The target is a DUF192 domain-containing protein from Pseudomonadota. Its binding site is mostly loops, with one glutamine from a helix, and the binder is a 113-residue nanobody. All structures and binding effects here are computed rather than measured, so they may be mistaken.

Target sequence: MTRAGRFGALALAVLWGTASAAASDARLPLRIGPHAFQVELAATPQQRQRGLMGRTHLAADGGMLFVFEQPGRHCFWMHDTPLPLSIAFIDSAGRIASLADMQPRTETPHCPSADVRYALEVRQGEFQRRGITARMQVGGLPQ

Starting nanobody: DVQLQASGGGSVQAGGSLRLSCVASQNILSFFYMGWYRQVPGSQRERVALIKNDVPYYAGSVEGRFTISRDNAKNSIYLQMNNLKPEDSAVYYCRAAGPGDYWGQGTQVTVSS

Modelled complex:
Amino acid sequence: MTRAGRFGALALAVLWGTASAAASDARLPLRIGPHAFQVELAATPQQRQRGLMGRTHLAADGGMLFVFEQPGRHCFWMHDTPLPLSIAFIDSAGRIASLADMQPRTETPHCPSADVRYALEVRQGEFQRRGITARMQVGGLPQ
Amino acid sequence: DVQLQASGGGSVQAGGSLRLSCVASQNILSFFYMGWYRQVPGSQRERVALIKNDVPYYAGSVEGRFTISRDNAKNSIYLQMNNLKPEDSAVYYCRAAGPGDYWGQGTQVTVSS
Repeated sequence: MTRAGRFGALALAVLWGTASAAASDARLPLRIGPHAFQVELAATPQQRQRGLMGRTHLAADGGMLFVFEQPGRHCFWMHDTPLPLSIAFIDSAGRIASLADMQPRTETPHCPSADVRYALEVRQGEFQRRGITARMQVGGLPQ
Repeated sequence: DVQLQASGGGSVQAGGSLRLSCVASQNILSFFYMGWYRQVPGSQRERVALIKNDVPYYAGSVEGRFTISRDNAKNSIYLQMNNLKPEDSAVYYCRAAGPGDYWGQGTQVTVSS
């Protein structure tokens, strides 16, 4: 008589597949001079691939920080991205290398002027409104 | 500069298949994305399929019928086109985008009913 099957067979892997969507609830505080941002994090290949696609709303102090495993000329586009965005390309030392405004729903590549480890997307115009420019330091970046 | 050479076009009956190829003159891993566009005379080019970080994207009109793929060893991308329809008739162009933005020469696809 075989009666051994009571164990946690259930537990269940289920958690693994579903919990990964929770990344949208976490916010990372960043500072650039006197300016604070509360940003979503895109650190996995899948998160970076999706980015802000399909988003129609973003708070004025909100955004998305893209984190790359290696420095490089990481280009961005506005494929399926209806919200007008500005991007700051940030090098390994945490300094802004270059900035650009990006037109919604375009496939024009936007590429940094130097190798970068991070990119920060915000609502278009929020960098200009705050006087944020190249060579400024970004605090709060994950290592 | 990067050169792209598209090939594999031709004439086929509706319901048939074709496979397009695009060969890059340099290592394609440096491109942000590569893809296929098509144009009917008198119209703007329309996006057909893209591949970015090995994730494909398709126009709704071709999804389920077309498959984009890449072969990094051959510096190539492909477009497998199945269940072709007369409205798929166009000149097909490949594109490579990154720090630069490059277009190939077209290859004609003609689907007769």

Numbering runs sequentially along each chain, without an antibody scheme. At the start, the nanobody's Phe32 and Tyr33 in CDR1 and Leu50 and Lys52 in CDR2 gather around the target's Trp77. Framework Arg47 forms a salt bridge with target Glu107. Each design mutates the best nanobody so far, the incumbent.

## Design 1: Lys52Thr and Val55Ile

In CDR2, Lys52 rests on target Trp77, while Val55 grazes target Gln49. How do Lys52Thr and Val55Ile affect binding?

Predicted binding improves, and this becomes the incumbent. Thr52 keeps the tryptophan contact, Ile55 settles against Gln49, and Tyr33 gains target Pro109. Isoleucine's extra carbon may supply useful reach, though neither mutation is tested alone.

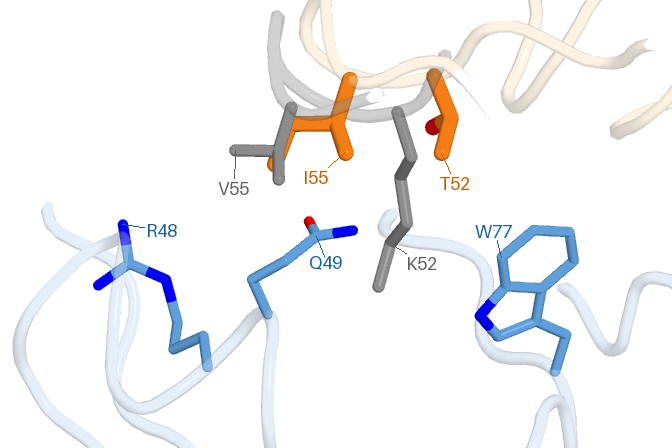
Lys52Thr and Val55Ile near target Arg48, Gln49 and Trp77, with old side chains gray, new ones orange and target residues blue. The close-ups each come from a single predicted structure, whose polar contacts are dashed; the text goes by what most predictions agree on, which may be fewer bonds.

## Design 2: Thr52Arg and Tyr57Phe

Thr52 touches target Trp77. Tyr57, also in CDR2, meets target Trp77 and His79 and hydrogen-bonds to Gln49. Are Thr52Arg and Tyr57Phe likely to reinforce the interaction?

No, they are predicted to undermine it badly, and no reliable pose emerges. Phenylalanine lacks the hydrogen-bonding hydroxyl, and arginine's broad tip may crowd the tryptophan.

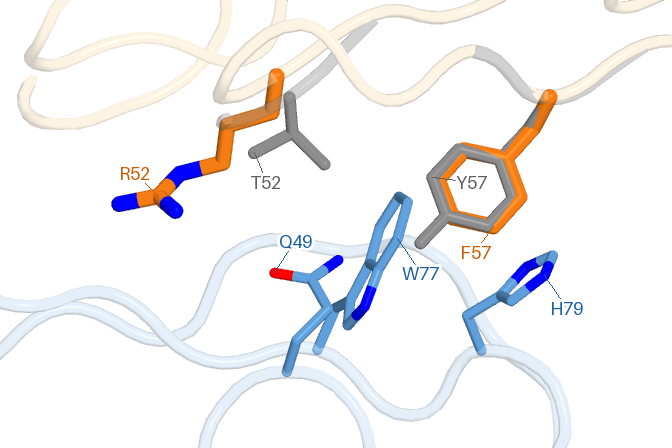
Thr52Arg and Tyr57Phe laid onto the earlier pose, near target Gln49, Trp77 and His79.

## Design 3: Ser30Thr and Thr52Lys

Ser30 in CDR1 has no lasting target contact, and Thr52 sits against target Trp77. What binding outcome follows Ser30Thr and Thr52Lys?

Predicted binding is essentially unchanged, so the incumbent stays. Lysine also touches Trp77, while Ile55 loses target Gln49. Either threonine or lysine seems able to cover the ring.

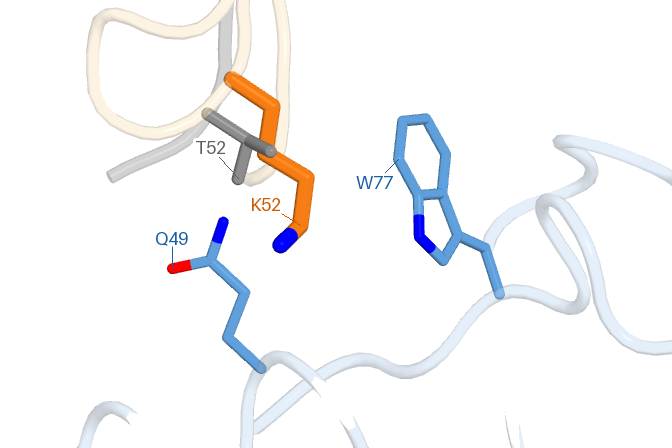
Thr52Lys beside target Gln49 and Trp77.

## Design 4: Leu50Lys and Tyr57His

Leu50 lies against target Trp77 and Glu107, while Tyr57 engages target Gln49, Trp77 and His79. What do Leu50Lys and Tyr57His do to binding?

Modelled binding suffers severely, with no dependable placement. Despite the nearby glutamate, lysine's charge may sit poorly where leucine packed, and histidine offers a smaller, more polar ring.

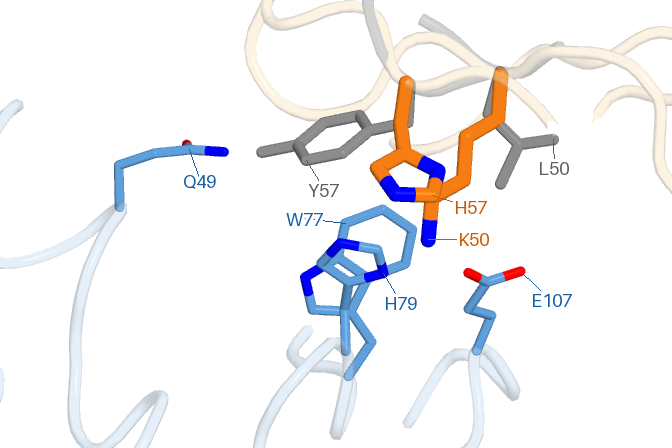
Leu50Lys and Tyr57His laid onto the earlier pose, near target Gln49, Trp77, His79 and Glu107.

## Design 5: Ala97Asp and Pro99Tyr

In CDR3, Ala97 brushes target Pro109 and Pro99 contacts target Cys111. Should Ala97Asp and Pro99Tyr strengthen the interaction?

No, it is expected to weaken greatly. Asp97 meets Pro109 and Tyr99 spans target Arg73, Cys75 and Cys111, but the nanobody shifts and Tyr33 loses its hydrogen bond to the target's Glu107 backbone. The added contact apparently cannot pay for that disturbance.

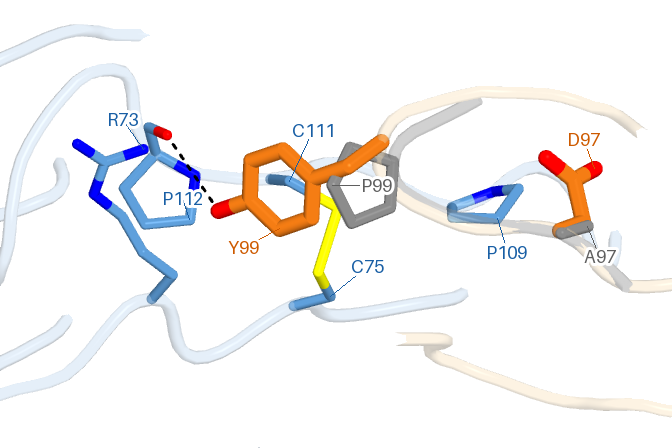
Ala97Asp and Pro99Tyr near target Arg73, Cys75, Pro109 and Cys111, with the old binder laid onto the new pose.

## Design 6: Phe32Met and Tyr57Val

Phe32 nestles among target Cys75, Phe76, Trp77 and Pro109, and Tyr57 reaches target Gln49, Trp77 and His79. How does binding fare with Phe32Met and Tyr57Val?

The prediction is impaired binding. Met32 keeps the same neighbours, but Val57 retains only His79, and Tyr33 loses Pro109. Valine cannot make tyrosine's hydrogen bond and is probably too short to reach Trp77.

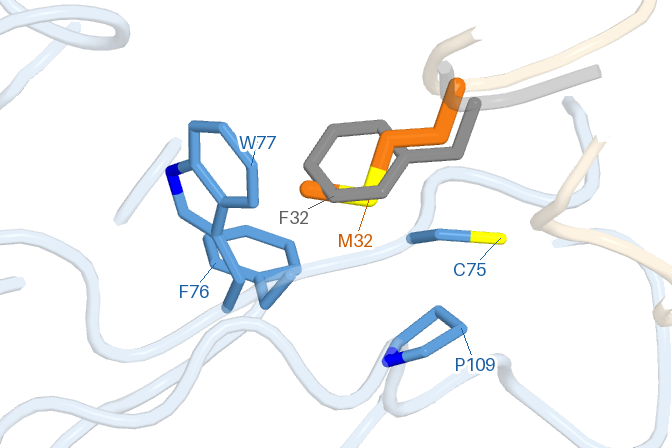
Phe32Met among target Cys75, Phe76, Trp77 and Pro109.

## Design 7: Leu29Ser and Thr52Lys

Leu29 in CDR1 makes no consistent target contact, while Thr52 touches target Trp77. What is the effect of Leu29Ser and Thr52Lys?

Computed binding improves, and the new incumbent carries Ser29, Lys52 and Ile55. Lysine holds Trp77, and Pro99 gains target Arg73. Restoring lysine brought no net gain in design 3, which hints at a role for Ser29, perhaps through loop shape. The contacts do not settle why.

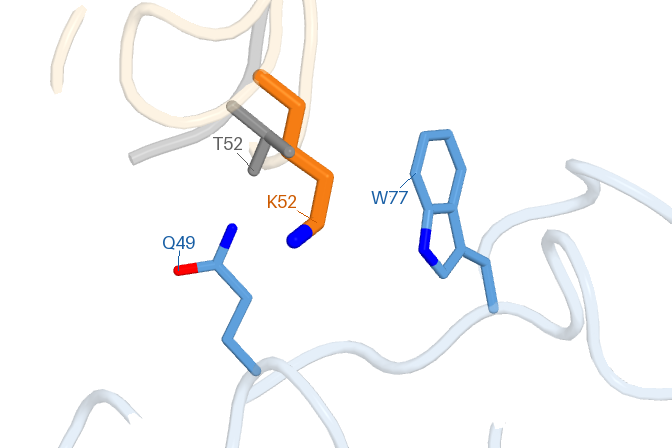
Thr52Lys next to target Gln49 and Trp77.

## Design 8: Phe32Val and Lys52Leu

Phe32 covers the target's Cys75, Phe76, Trp77 and Pro109 patch, and Lys52 shares Trp77. Are Phe32Val and Lys52Leu likely to reinforce binding?

No, they are predicted to undermine it severely, leaving the pose uncertain. Short, branched valine may underfill the patch, though leucine at 52 could also be responsible.

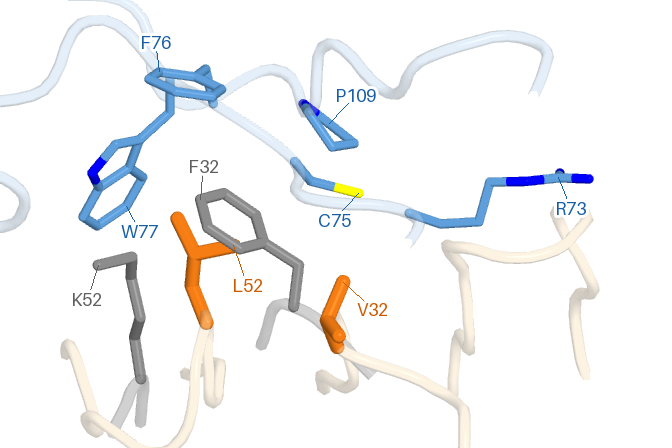
Phe32Val and Lys52Leu near target Arg73, Cys75, Phe76, Trp77 and Pro109.

## Design 9: Phe32Leu and Ile55Phe

Phe32 occupies that same patch, while Ile55 now only skims target Gln49. What outcome follows Phe32Leu and Ile55Phe?

Modelled binding is about unchanged, and neither mutation is kept. Leu32 preserves the patch contacts, Phe55 leans on Gln49, and the Lys52 backbone hydrogen-bonds to that glutamine. Tyr33 trades packing against target Pro109 for Glu107. Leucine may be an adequate substitute, or gains near Gln49 may mask its cost.

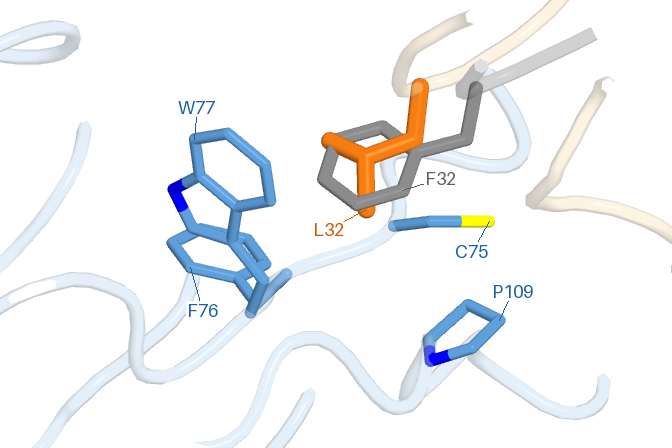
Phe32Leu among target Cys75, Phe76, Trp77 and Pro109.

## Design 10: Phe32Tyr and Tyr57Asp

Phe32 sits in its patch, and Tyr57 lies against target Trp77 and His79. How do Phe32Tyr and Tyr57Asp affect binding?

Predicted binding suffers heavily, and no convincing pose appears. Burying an added hydroxyl or a carboxylate means stripping away water, a cost these surfaces may not repay.

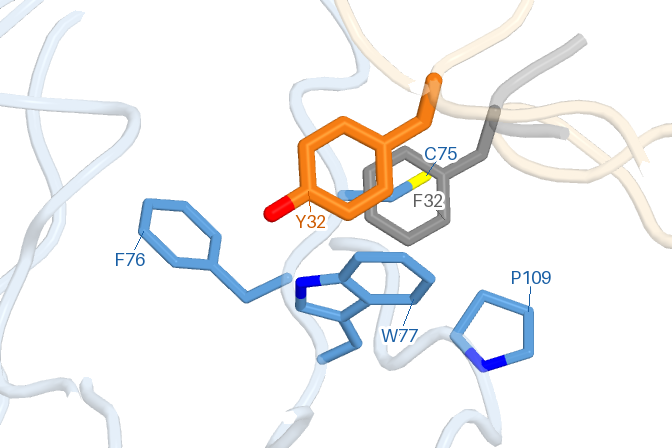
Phe32Tyr beside target Cys75, Phe76, Trp77 and Pro109.

## Design 11: Ile55Val and Gly98Tyr

Ile55 grazes target Gln49, and CDR3's Gly98 lightly touches target Cys75, Pro109 and Cys111. Should Ile55Val and Gly98Tyr reinforce the interaction?

No, it is expected to weaken. Val55 meets Gln49, Tyr98 meets target Thr108 and Pro109, and Arg47 gains a salt bridge to target Asp80. But the pose moves, costing Phe32 its contact with target Phe76 and Tyr33 its hydrogen bond. The original arrangement may lack room for a ring at 98.

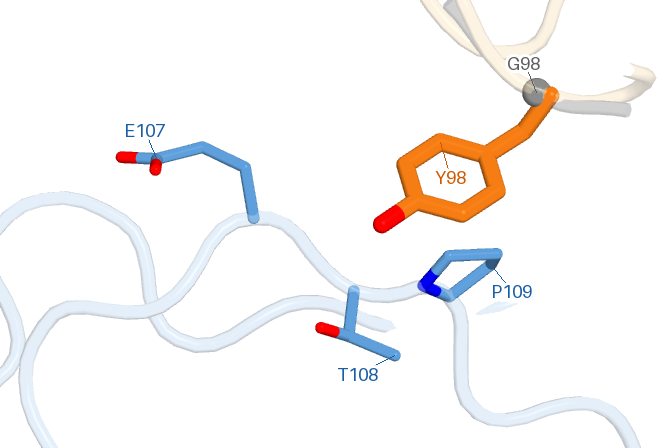
Gly98Tyr near target Glu107, Thr108 and Pro109, with the old binder laid onto the new pose.

## Design 12: Tyr33Leu and Tyr57Asn

Tyr33 contacts target Trp77 and Pro109 and hydrogen-bonds to the Glu107 backbone, while Tyr57 spans target Trp77 and His79. Where do Tyr33Leu and Tyr57Asn leave binding?

It is predicted to be greatly impaired. Leu33 keeps only Trp77, Asn57 finds no stable partner, and Arg47's salt bridge disappears. New hydrogen bonds from the nanobody's Tyr37 and Arg95 to target Glu107 apparently cannot replace the tyrosines.

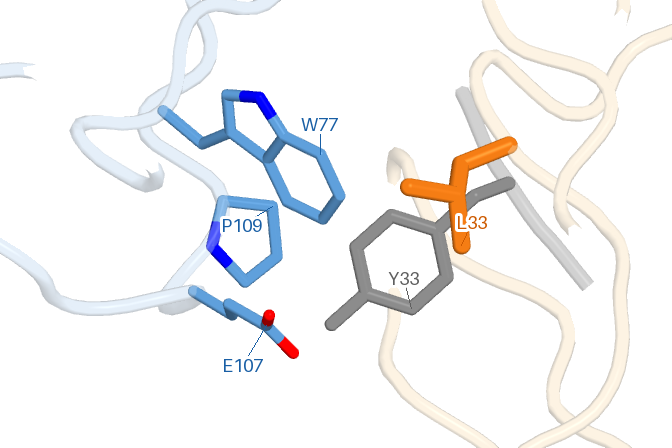
Tyr33Leu near target Trp77, Glu107 and Pro109.

## Design 13: Leu50Ile and Tyr57Pro

Leu50 and Tyr57 both touch target Trp77, and the tyrosine also reaches His79. What effect do Leu50Ile and Tyr57Pro have?

Computed binding suffers sharply. Ile50 contacts target Trp77 and Glu107, but Pro57 holds nothing consistently, although the nanobody's Tyr58 picks up His79. Proline removes the aromatic surface and may also distort the backbone.

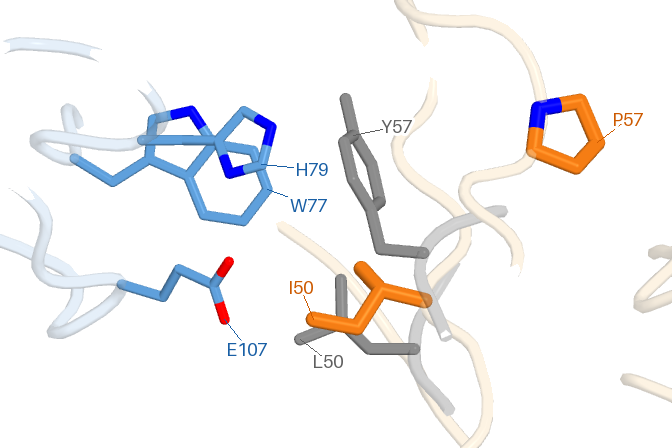
Leu50Ile and Tyr57Pro near target Trp77, His79 and Glu107.

## Design 14: Phe32Met and Gly98Tyr

Phe32 fills its patch, and Gly98 skirts target Cys75, Pro109 and Cys111. Are Phe32Met and Gly98Tyr likely to strengthen the interaction?

No, a large loss is predicted, with no trustworthy pose. Both positions border Cys75 and Pro109, so flexible methionine and added bulk may together unsettle this corner.

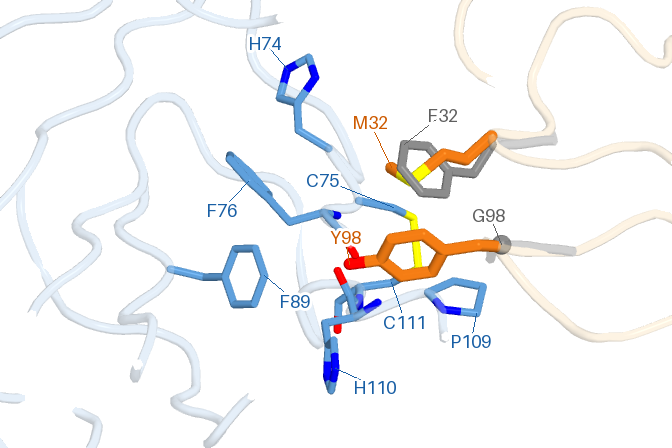
Phe32Met and Gly98Tyr laid onto the earlier pose, near target Cys75, Phe76, Pro109 and Cys111.

## Design 15: Ile55Phe and Gly98Ile

Ile55 just reaches target Gln49, and Gly98 brushes target Cys75, Pro109 and Cys111. How does binding turn out with Ile55Phe and Gly98Ile?

Modelled binding is badly impaired. Phe55 rests on Gln49, but Ile98 makes no lasting contact and the pose shifts, parting Tyr33 from Pro109 and Pro99 from target Arg73. Since design 9 tolerates Phe55, bulk at 98 is the likelier cause.

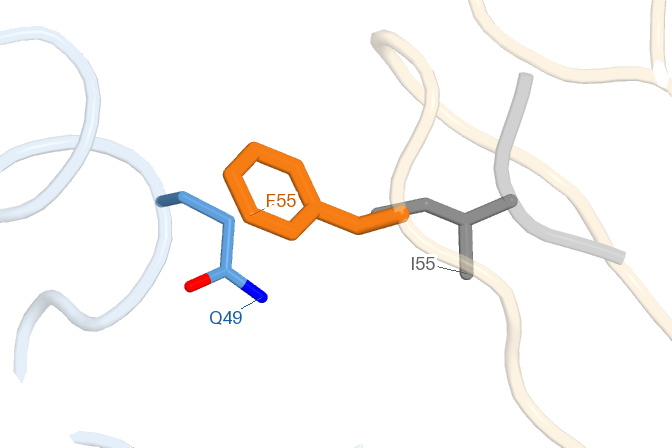
Ile55Phe beside target Gln49.

## Design 16: Leu50Trp and Ile55Thr

Leu50 presses against target Trp77, while Ile55 skims target Gln49. What do Leu50Trp and Ile55Thr do to binding?

Predicted binding suffers greatly, and the nanobody cannot be placed reliably. Tryptophan may be too large for leucine's space, though threonine's share is unknown.

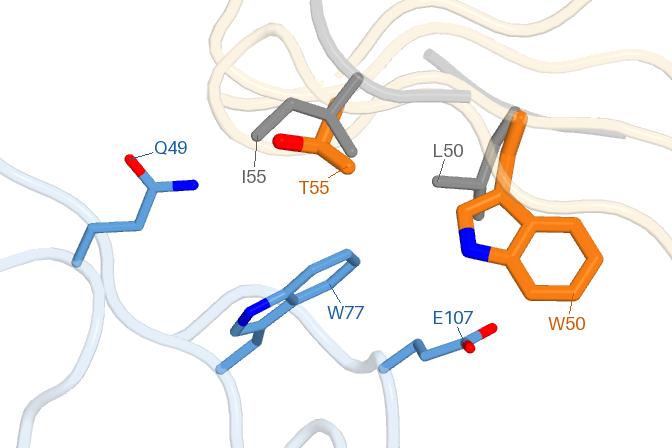
Leu50Trp and Ile55Thr laid onto the earlier pose, near target Gln49, Trp77 and Glu107.

## Design 17: Phe32Leu and Tyr57Leu

Phe32 contacts target Cys75, Phe76, Trp77 and Pro109, and Tyr57 covers target Trp77 and His79. Should Phe32Leu and Tyr57Leu reinforce the interaction?

No, they are expected to undermine it. Both leucines keep those partners, but Tyr33 loses Pro109. Aliphatic side chains may touch the same residues without matching the fit of flat rings.

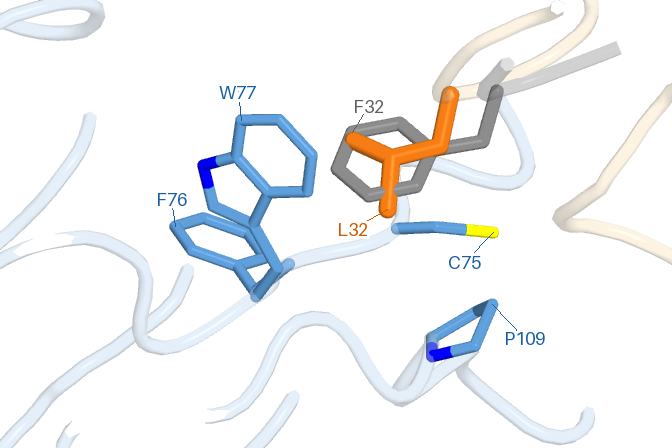
Phe32Leu against target Cys75, Phe76, Trp77 and Pro109.

## Design 18: Phe32Ile and Pro99Gln

Phe32 occupies its patch, and Pro99 rests on target Arg73 and Cys75. What binding outcome follows Phe32Ile and Pro99Gln?

The prediction is severely impaired binding, without a credible pose. Isoleucine, like valine, branches near the backbone and may fit poorly, while losing proline may loosen CDR3.

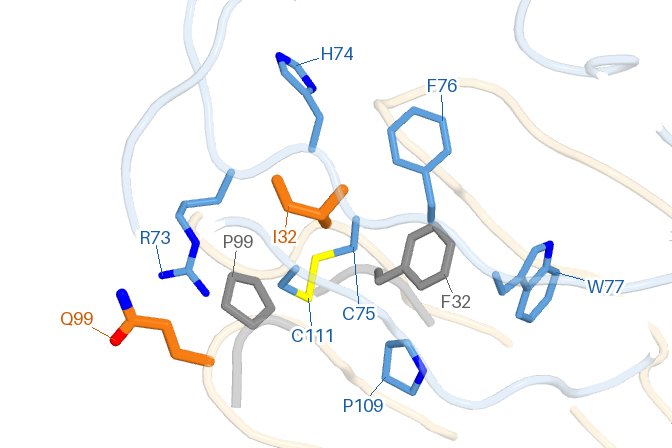
Phe32Ile and Pro99Gln near target Arg73, Cys75, Phe76, Trp77 and Pro109.

## What the target asks of a binder

Design 7 is the overall best, with a confidently modelled interface and far better predicted binding than the start. It differs only by Leu29Ser and Val55Ile, since position 52 returns to lysine.

Final nanobody: DVQLQASGGGSVQAGGSLRLSCVASQNISSFFYMGWYRQVPGSQRERVALIKNDIPYYAGSVEGRFTISRDNAKNSIYLQMNNLKPEDSAVYYCRAAGPGDYWGQGTQVTVSS

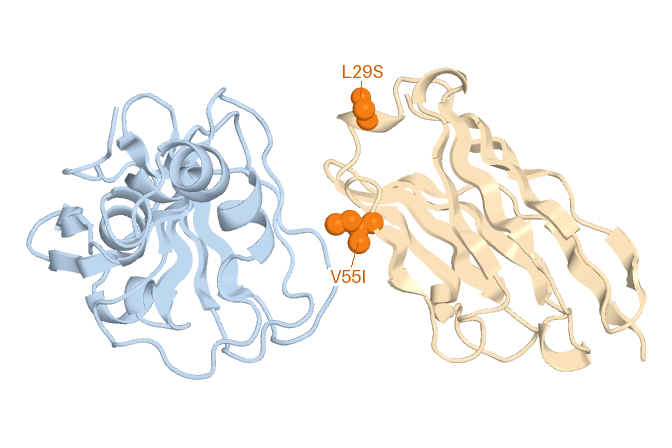
The final complex, with the target pale blue, the binder pale orange and the Leu29Ser and Val55Ile side chains as orange spheres.

The predictions favor surrounding target Trp77 with the nanobody's Phe32, Tyr33, Leu50, Lys52 and Tyr57, while Arg47's salt bridge and Tyr33's hydrogen bond secure target Glu107. Because mutations come in pairs, individual preferences remain inferences. Position 32 appears to want a hydrophobic side chain, with leucine a possible substitute, and positions 33 and 57 do best with tyrosine. Leucine suits 50, while 52 accepts lysine or threonine. In CDR3, compact Gly98 and Pro99 are favored beside target Arg73, Cys75 and Pro109.

The results argue against replacing Tyr57 or Leu50, putting valine, isoleucine or tyrosine at 32, or enlarging residues 97 to 99. They favor keeping the aromatic core intact and adjusting its edges, as with a small polar residue at 29 and isoleucine at 55.